# Tuning a nanobody against a helical face of Cas2

A phenylalanine sat in the middle of the site, its greasy ring presented from a helix otherwise rich in arginine, lysine and glutamate. The target was bacterial Cas2, a CRISPR-associated endoribonuclease, and the binder was a 121-residue nanobody. All the structures and binding outcomes here came from computation, and none from measurement.

Target sequence: MFVVIAYDIEDDKRRNKVFKVLKNFGQWMQFSVFECNITKEQFFRLSRSLEKLINPEHDSIRYYFLCETCVKKVIRVGGVKVRDESMFIV

Starting nanobody: QVQLVESGGRLVQTGGSLRLSCAASGDTFSTLSIGWFRQAPGKEREFVAAITLRSGITYYADSVAGRFTISRDNAKNTVALQMNSLKPEDTAIYYCAADTLSNDGSDYDYWGQGTQVTVSS

Numbering runs sequentially along each chain, with no antibody scheme applied. Edited residues always belong to the binder, and the residues they touch belong to the target.

At the start, the binder's CDR2 covered that ring, the target's Phe44, while CDR3 met Arg48 and Lys52 further along the helix. Each step was made on the working design, the best so far, and judged against it.

## CDR1 and the surface around Phe44

The first step combined L32P and S106N. Leu32 in CDR1 had rested against Lys52, and Ser106 in CDR3 had only grazed Arg48. The change was predicted to help binding, and both edits entered the working design. Pro32 lay against Glu51 as well as Lys52, and Asn106 made a backbone hydrogen bond to Arg48. The binder's Arg54 and Asp107 gained backbone hydrogen bonds to Glu51 and Arg48 respectively, while its Ile57 left Phe44. The loops may have settled more snugly on the helix, though neither edit could be credited alone.

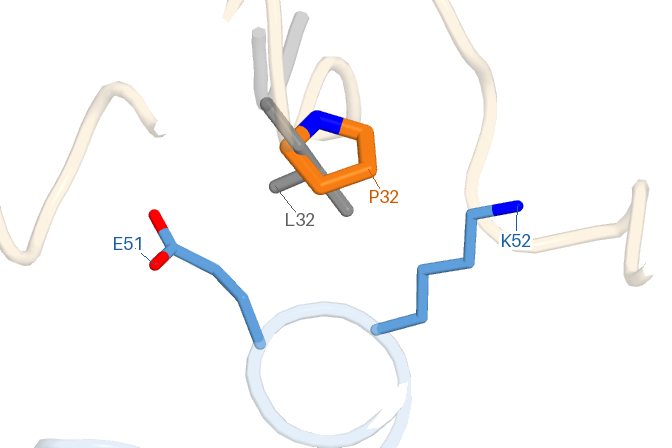
L32P beside the target's Glu51 and Lys52, with the old side chain in gray, the new one in orange and target residues in blue. These views use one predicted model apiece and draw its polar contacts as dashes; some don't hold up in repeat predictions, and the text doesn't count them.

Next came A50G, at a CDR2 alanine that had leaned on Phe44. With this edit predicted binding improved, and Gly50 was carried forward. Glycine hardly reached the ring, and the binder's Asp107 lost its hydrogen bond, but its Ser33, Thr52 and Asn106 now met Arg48, Ser47 and Arg45 respectively. Removing a methyl group probably let the helix sit closer, trading one local contact for a broader fit.

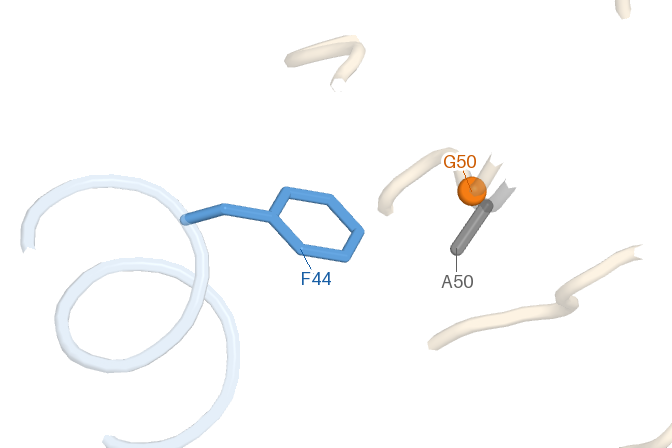
A50G next to the target's Phe44.

## Along the helix from Arg48 to Lys52

D99Q and Y108D went in together. Asp99 had formed salt bridges with Arg48 and Lys52, and Tyr108 had lain against Arg48. Basically, the pair pushed predicted binding far downward. No reliable complex emerged, so there were no new contacts to read. Glutamine cannot supply the charge for a salt bridge, nor aspartate a flat face for arginine to rest on, and either loss could have mattered.

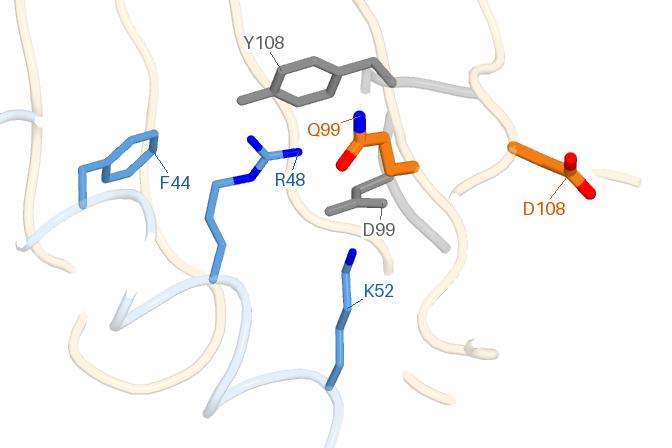
D99Q and Y108D laid onto the earlier design's pose, near the target's Phe44, Arg48 and Lys52.

The following step made S55V, N103Q and D104N. Ser55 had hydrogen-bonded to Glu51, including through backbone, Asn103 had a backbone hydrogen bond to Lys52, and Asp104 had just brushed that lysine. The change hurt predicted binding and was dropped. Val55 merely rested on Glu51, Gln103 skimmed Lys17 and Leu53, and Asn104 found no stable partner. The binder's Thr52 picked up a hydrogen bond to Glu51 and its Asn106 one to the Arg45 backbone, apparently too little to repay the lost polar contacts.

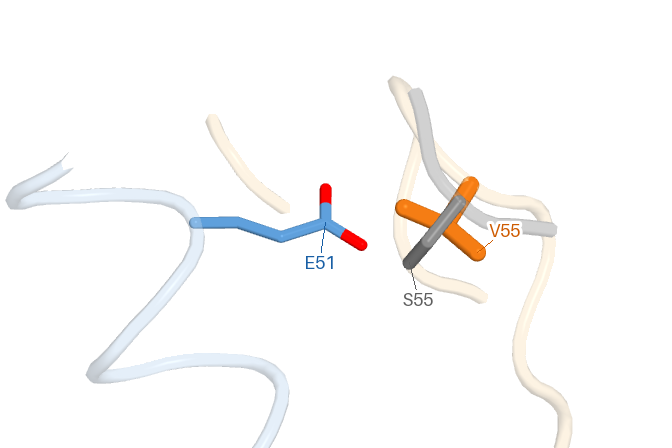
S55V beside the target's Glu51.

Then came L53F, L101Y and Y108G. Leu53 had scarcely met Glu51, whereas Leu101 had pressed against Lys52 and Tyr108 against Arg48. Here the computed consequence was much worse binding. Phe53 gained a backbone hydrogen bond to Glu51, but neither Tyr101 nor Gly108 kept a lasting contact. The binder's Asn103 and Gly105 also lost their backbone hydrogen bonds to Lys52, suggesting that much of CDR3 had loosened.

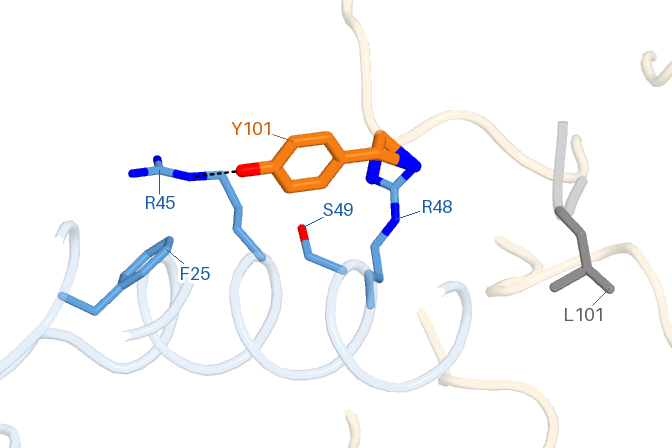
L101Y, with the old binder laid onto the new pose, near the target's Phe25, Arg45, Arg48 and Ser49.

## CDR2 from Phe43 to Pro56

I57A was paired with T58V. Ile57 had nestled among Phe43, Ser47 and Tyr63, while Thr58 had only grazed Phe44. The pair sent predicted binding steeply downward. Ala57 touched Phe43 and Phe44 but no longer Ser47 or Tyr63, and Val58 stayed marginal. New hydrogen bonds, from the binder's Tyr59 to Glu41 and its Asp107 to Arg48, did not compensate. The likeliest explanation was that alanine underfilled a largely aromatic patch.

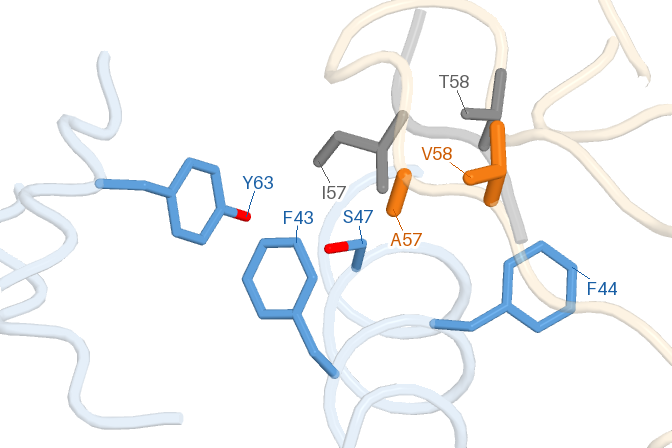
I57A and T58V among the target's Phe43, Phe44, Ser47 and Tyr63.

R54H and Y108Q followed. Arg54 had lain along Glu51 and Pro56, with a backbone hydrogen bond to the glutamate, and Tyr108 had supported Arg48. The change was predicted to hurt binding badly. His54 kept the arginine's contacts, but Gln108 lost hold of the target, and the binder's Asn103 and Gly105 again let go of Lys52. That echo of the Y108G variant pointed toward the tyrosine as a support for CDR3, without isolating it.

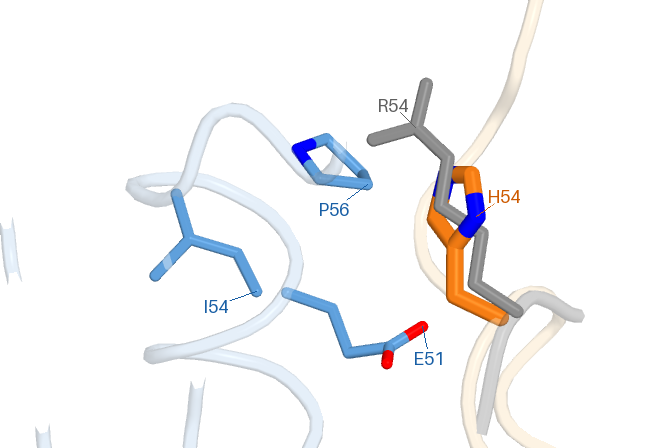
R54H near the target's Glu51, Ile54 and Pro56.

Another step joined I57F to T100R. Ile57 had contacted Phe43, Ser47 and Tyr63, and Thr100 had sat at the fringe of Lys52. For these edits, predicted binding held about level, and the working design stayed as it was. Phe57 kept the isoleucine's partners and added Phe65, while Arg100 remained peripheral. The patch seemed to accept a larger hydrophobic side chain without clearly rewarding it.

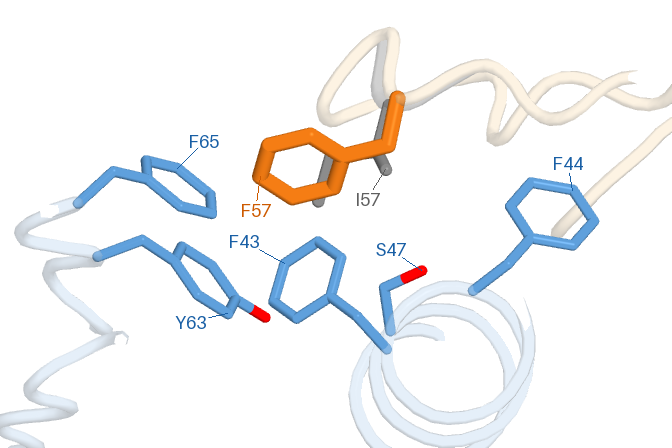
I57F among the target's Phe43, Phe44, Ser47, Tyr63 and Phe65.

## CDR3 over the basic side chains

D107P was tried alone, at an aspartate that only brushed Arg48. Basically, it pushed computed binding downward. Pro107 was just as peripheral, but the binder's Asn103 and Gly105 lost their backbone hydrogen bonds to Lys52, and its Ser55 lost one to Glu51. A new one from the binder's Thr100 to Lys52 was not enough. Proline restricts the backbone and probably reshaped the loop, although losing a negative charge near Arg48 may also have counted.

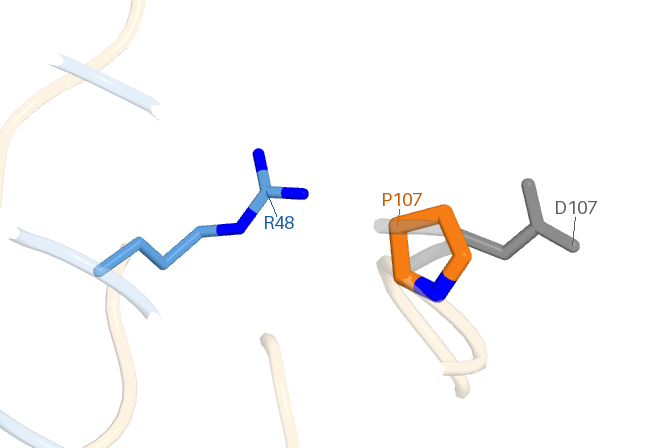
D107P next to the target's Arg48.

L53F returned with D99N and N106K. Leu53 had grazed Glu51, Asp99 had paired with Arg48 and Lys52, and Asn106 had touched Arg45 and made a backbone hydrogen bond to Arg48. The change did heavy damage to predicted binding. Phe53 again bonded to Glu51 through backbone, but Asn99 only lay against Arg48, and Lys106 had no regular partner. The binder's Ser33 lost its hydrogen bond to Arg48, and its Tyr108 slipped off that residue. Removing an acid and adding a base opposite such a positive surface was a plausible cause.

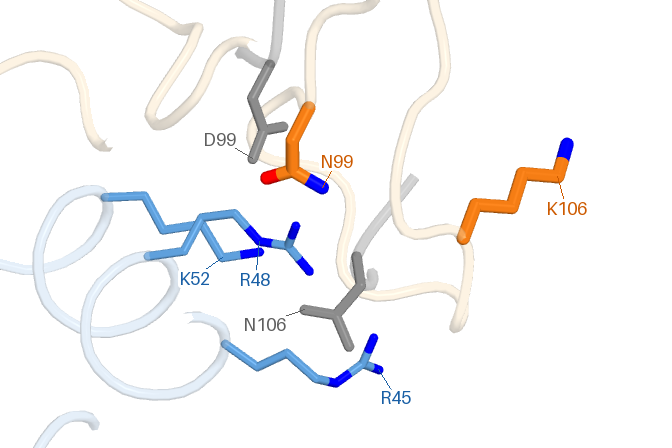
D99N and N106K facing the target's Arg45, Arg48 and Lys52.

## Both sides of the helix

R54V, I57S and N103D came as a set. Arg54 had contacted Glu51 and Pro56, Ile57 the patch around Phe43 and Tyr63, and Asn103 had hydrogen-bonded through backbone to Lys52. The modelled consequence was far worse binding. The nanobody could not be placed with any certainty. A small polar serine probably suited the aromatic patch poorly, but the other edits could have contributed.

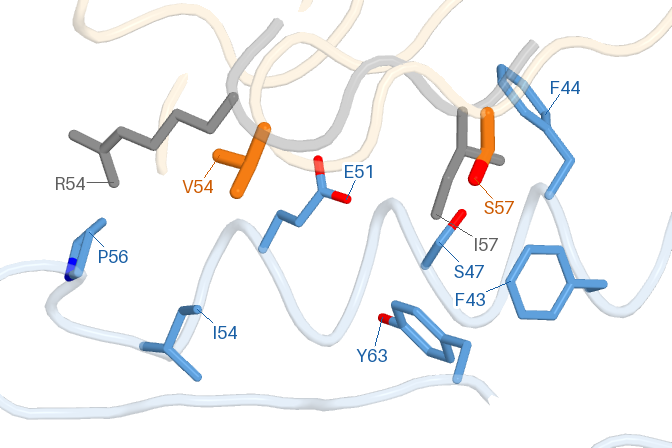
R54V and I57S near the target's Phe43, Ser47, Glu51, Pro56 and Tyr63.

R54V appeared again, with I57R and N106Y. Besides Arg54's hold on Glu51 and Pro56, this altered Ile57 at the aromatic patch and Asn106 at Arg45 and Arg48. The trio drove predicted binding sharply downward. Again no trustworthy arrangement was found. A charge in a greasy patch and a bulky ring in a close-fitting loop were both suspects, as was the shortened side chain at 54.

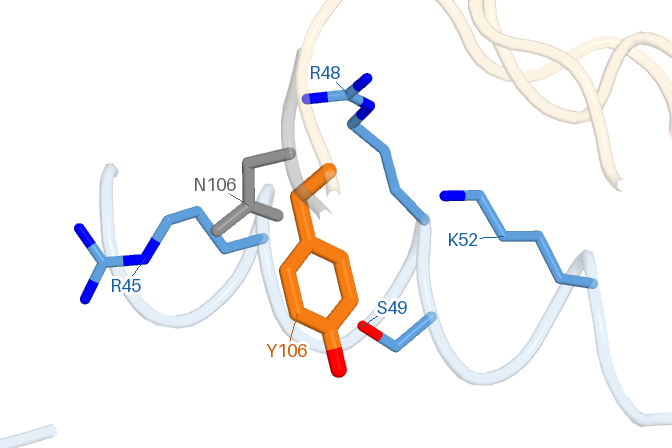
N106Y laid onto the earlier design's pose, near the target's Arg45, Arg48, Ser49 and Lys52.

G50L and L101G changed a glycine that hardly touched Phe44 and a leucine that rested on Lys52. The change was expected to hurt binding severely. The binding mode was left unresolved. Since even alanine had fared worse than glycine at 50, leucine probably crowded the helix, while Gly101 offered the lysine no side chain to lie against.

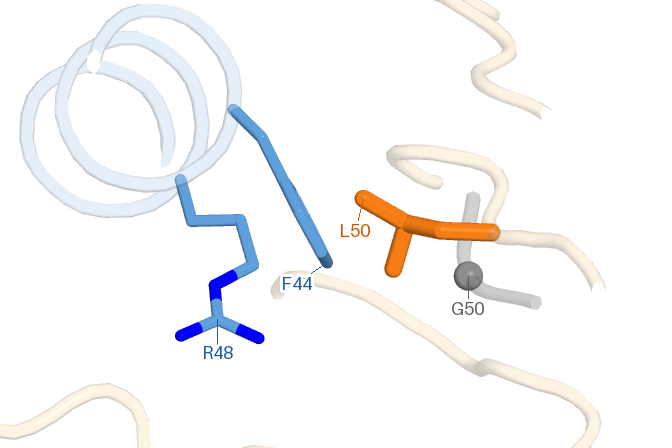
G50L beside the target's Phe44 and Arg48.

The next step made S55L, Y59W and L101F. Ser55 had hydrogen-bonded to Glu51, Tyr59 had spanned Lys40, Glu41 and Phe44, and Leu101 had met Lys52. With these edits, predicted binding worsened greatly. Trp59 and Phe101 kept the same partners, while Leu55 exchanged Glu51 for contact with Tyr63. As with S55V, the serine's hydrogen bonds were gone, but the contacts did not fully explain so large a drop.

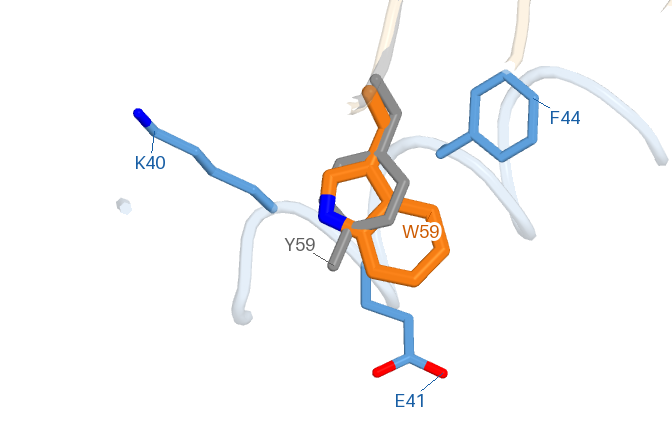
Y59W against the target's Lys40, Glu41 and Phe44.

## Around Ser47 and Glu51

P32G was a lone edit at the proline lying against Glu51 and Lys52. Basically, it moved predicted binding nowhere, and Pro32 was retained. Gly32 only skimmed Glu51, and the binder's Asn106 left Arg45. Those contacts therefore looked dispensable, hinting that the earlier gain from L32P with S106N had owed little to proline's own packing.

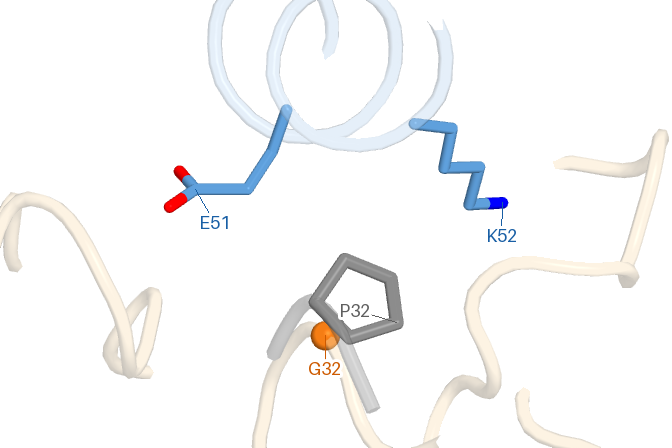
P32G near the target's Glu51 and Lys52.

T52I, T58F and G105D were made together. Thr52 had touched Ser47 and Arg48, Thr58 had grazed Phe44, and Gly105 had a backbone hydrogen bond to Lys52. The change helped predicted binding, and all three edits joined the working design. Ile52 reached across Phe44, Ser47, Arg48 and Glu51, Phe58 stayed marginal, and Asp105 kept the backbone bond. The binder's Arg54 swapped its backbone hydrogen bond to Glu51 for a salt bridge, and its Asn106 packed against Arg48, while its Pro32 and Ser33 gave up some packing. Fuller coverage by isoleucine and an extra acid near Lys52 were both plausible contributors, though neither was tested separately.

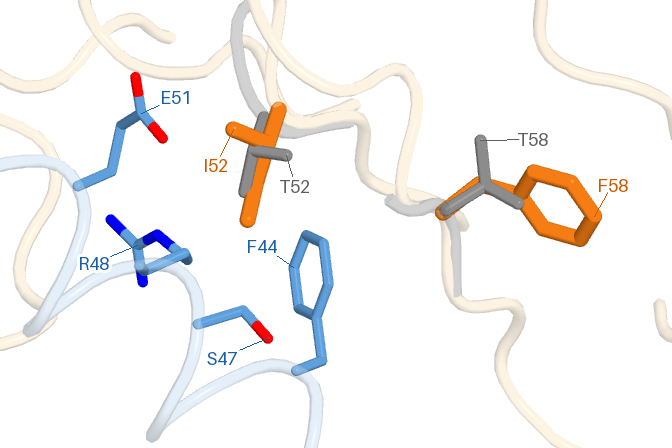
T52I and T58F near the target's Phe44, Ser47, Arg48 and Glu51.

On that design came G50Y, I51A and N106E. Gly50 and Ile51 had made only glancing contact with Phe44, while Asn106 had lain against Arg45 and Arg48, with a backbone hydrogen bond to the latter. The computed result was much worse binding. No dependable complex formed in the model. Tyrosine at 50 fitted the pattern of crowding near Phe44, but Ala51 could have loosened CDR2, and any benefit from an acid at 106 was impossible to judge.

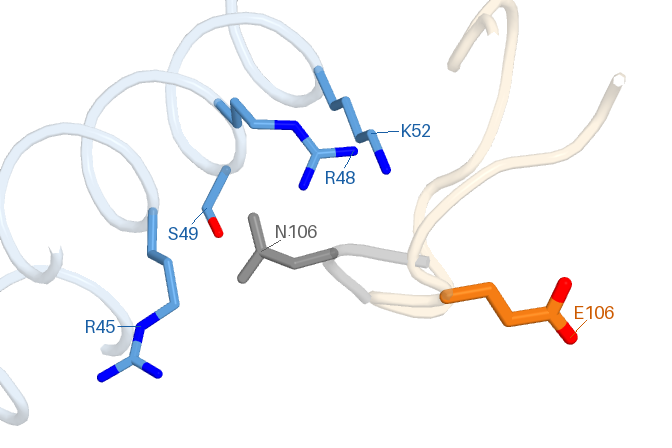
N106E laid onto the earlier design's pose, near the target's Arg45, Arg48, Ser49 and Lys52.

I52R, R54S and Y108H replaced the isoleucine spanning Phe44 to Glu51, the arginine salt-bridged to Glu51, and the tyrosine against Arg48. Together they pushed predicted binding a long way downward. The nanobody's position was too uncertain to assign contacts. Arg52 would have brought positive charge close to the target's Arg48, and Ser54 could not form the salt bridge, so several causes were possible.

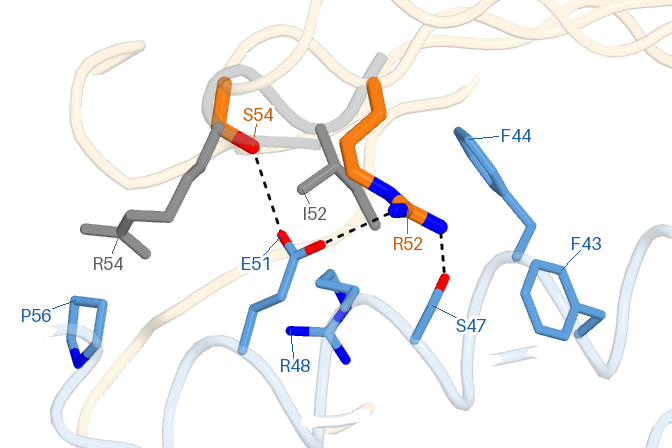
I52R and R54S near the target's Phe44, Ser47, Arg48, Glu51 and Pro56.

## The whole interface

The best design overall carried L32P, A50G, T52I, T58F, G105D and S106N. It was predicted to bind far better than the starting nanobody, although its modelled interface earned only moderate confidence.

Final nanobody: QVQLVESGGRLVQTGGSLRLSCAASGDTFSTPSIGWFRQAPGKEREFVAGIILRSGIFYYADSVAGRFTISRDNAKNTVALQMNSLKPEDTAIYYCAADTLSNDDNDYDYWGQGTQVTVSS

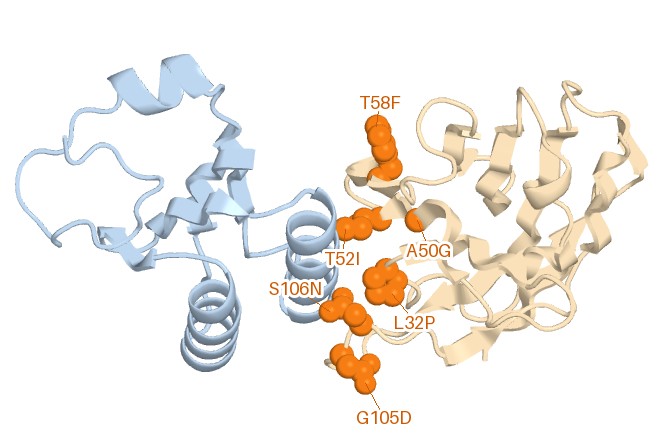
The final complex, with the target in pale blue, the binder in pale orange and side chains that differ from the start as orange spheres.

On the hydrophobic side of the site, the predictions favored close, well-sized packing from CDR2. That meant glycine at binder position 50 to leave room for Phe44, isoleucine at 52 across the helix, and isoleucine or phenylalanine at 57 against Phe43 and Tyr63. The binder's Tyr59 covered Lys40, Glu41 and Phe44, while its Arg54 and Ser55 supplied a positive charge and a hydroxyl suited to Glu51.

On the basic side, they favored an acid at binder position 99 to pair with Arg48 and Lys52, with Leu101 and Tyr108 lying along those long side chains. They also favored a CDR3 shape that preserved backbone hydrogen bonds at 103, 105 and 106. Position 32 tolerated either proline or glycine.

The predictions disfavored bulk at 50, small or charged residues at 57, hydrophobic replacements at 55, proline at 107, and loss of Asp99 or Tyr108. Only A50G, D107P and P32G were tested alone, so the remaining preferences were inferred from edits made in combination.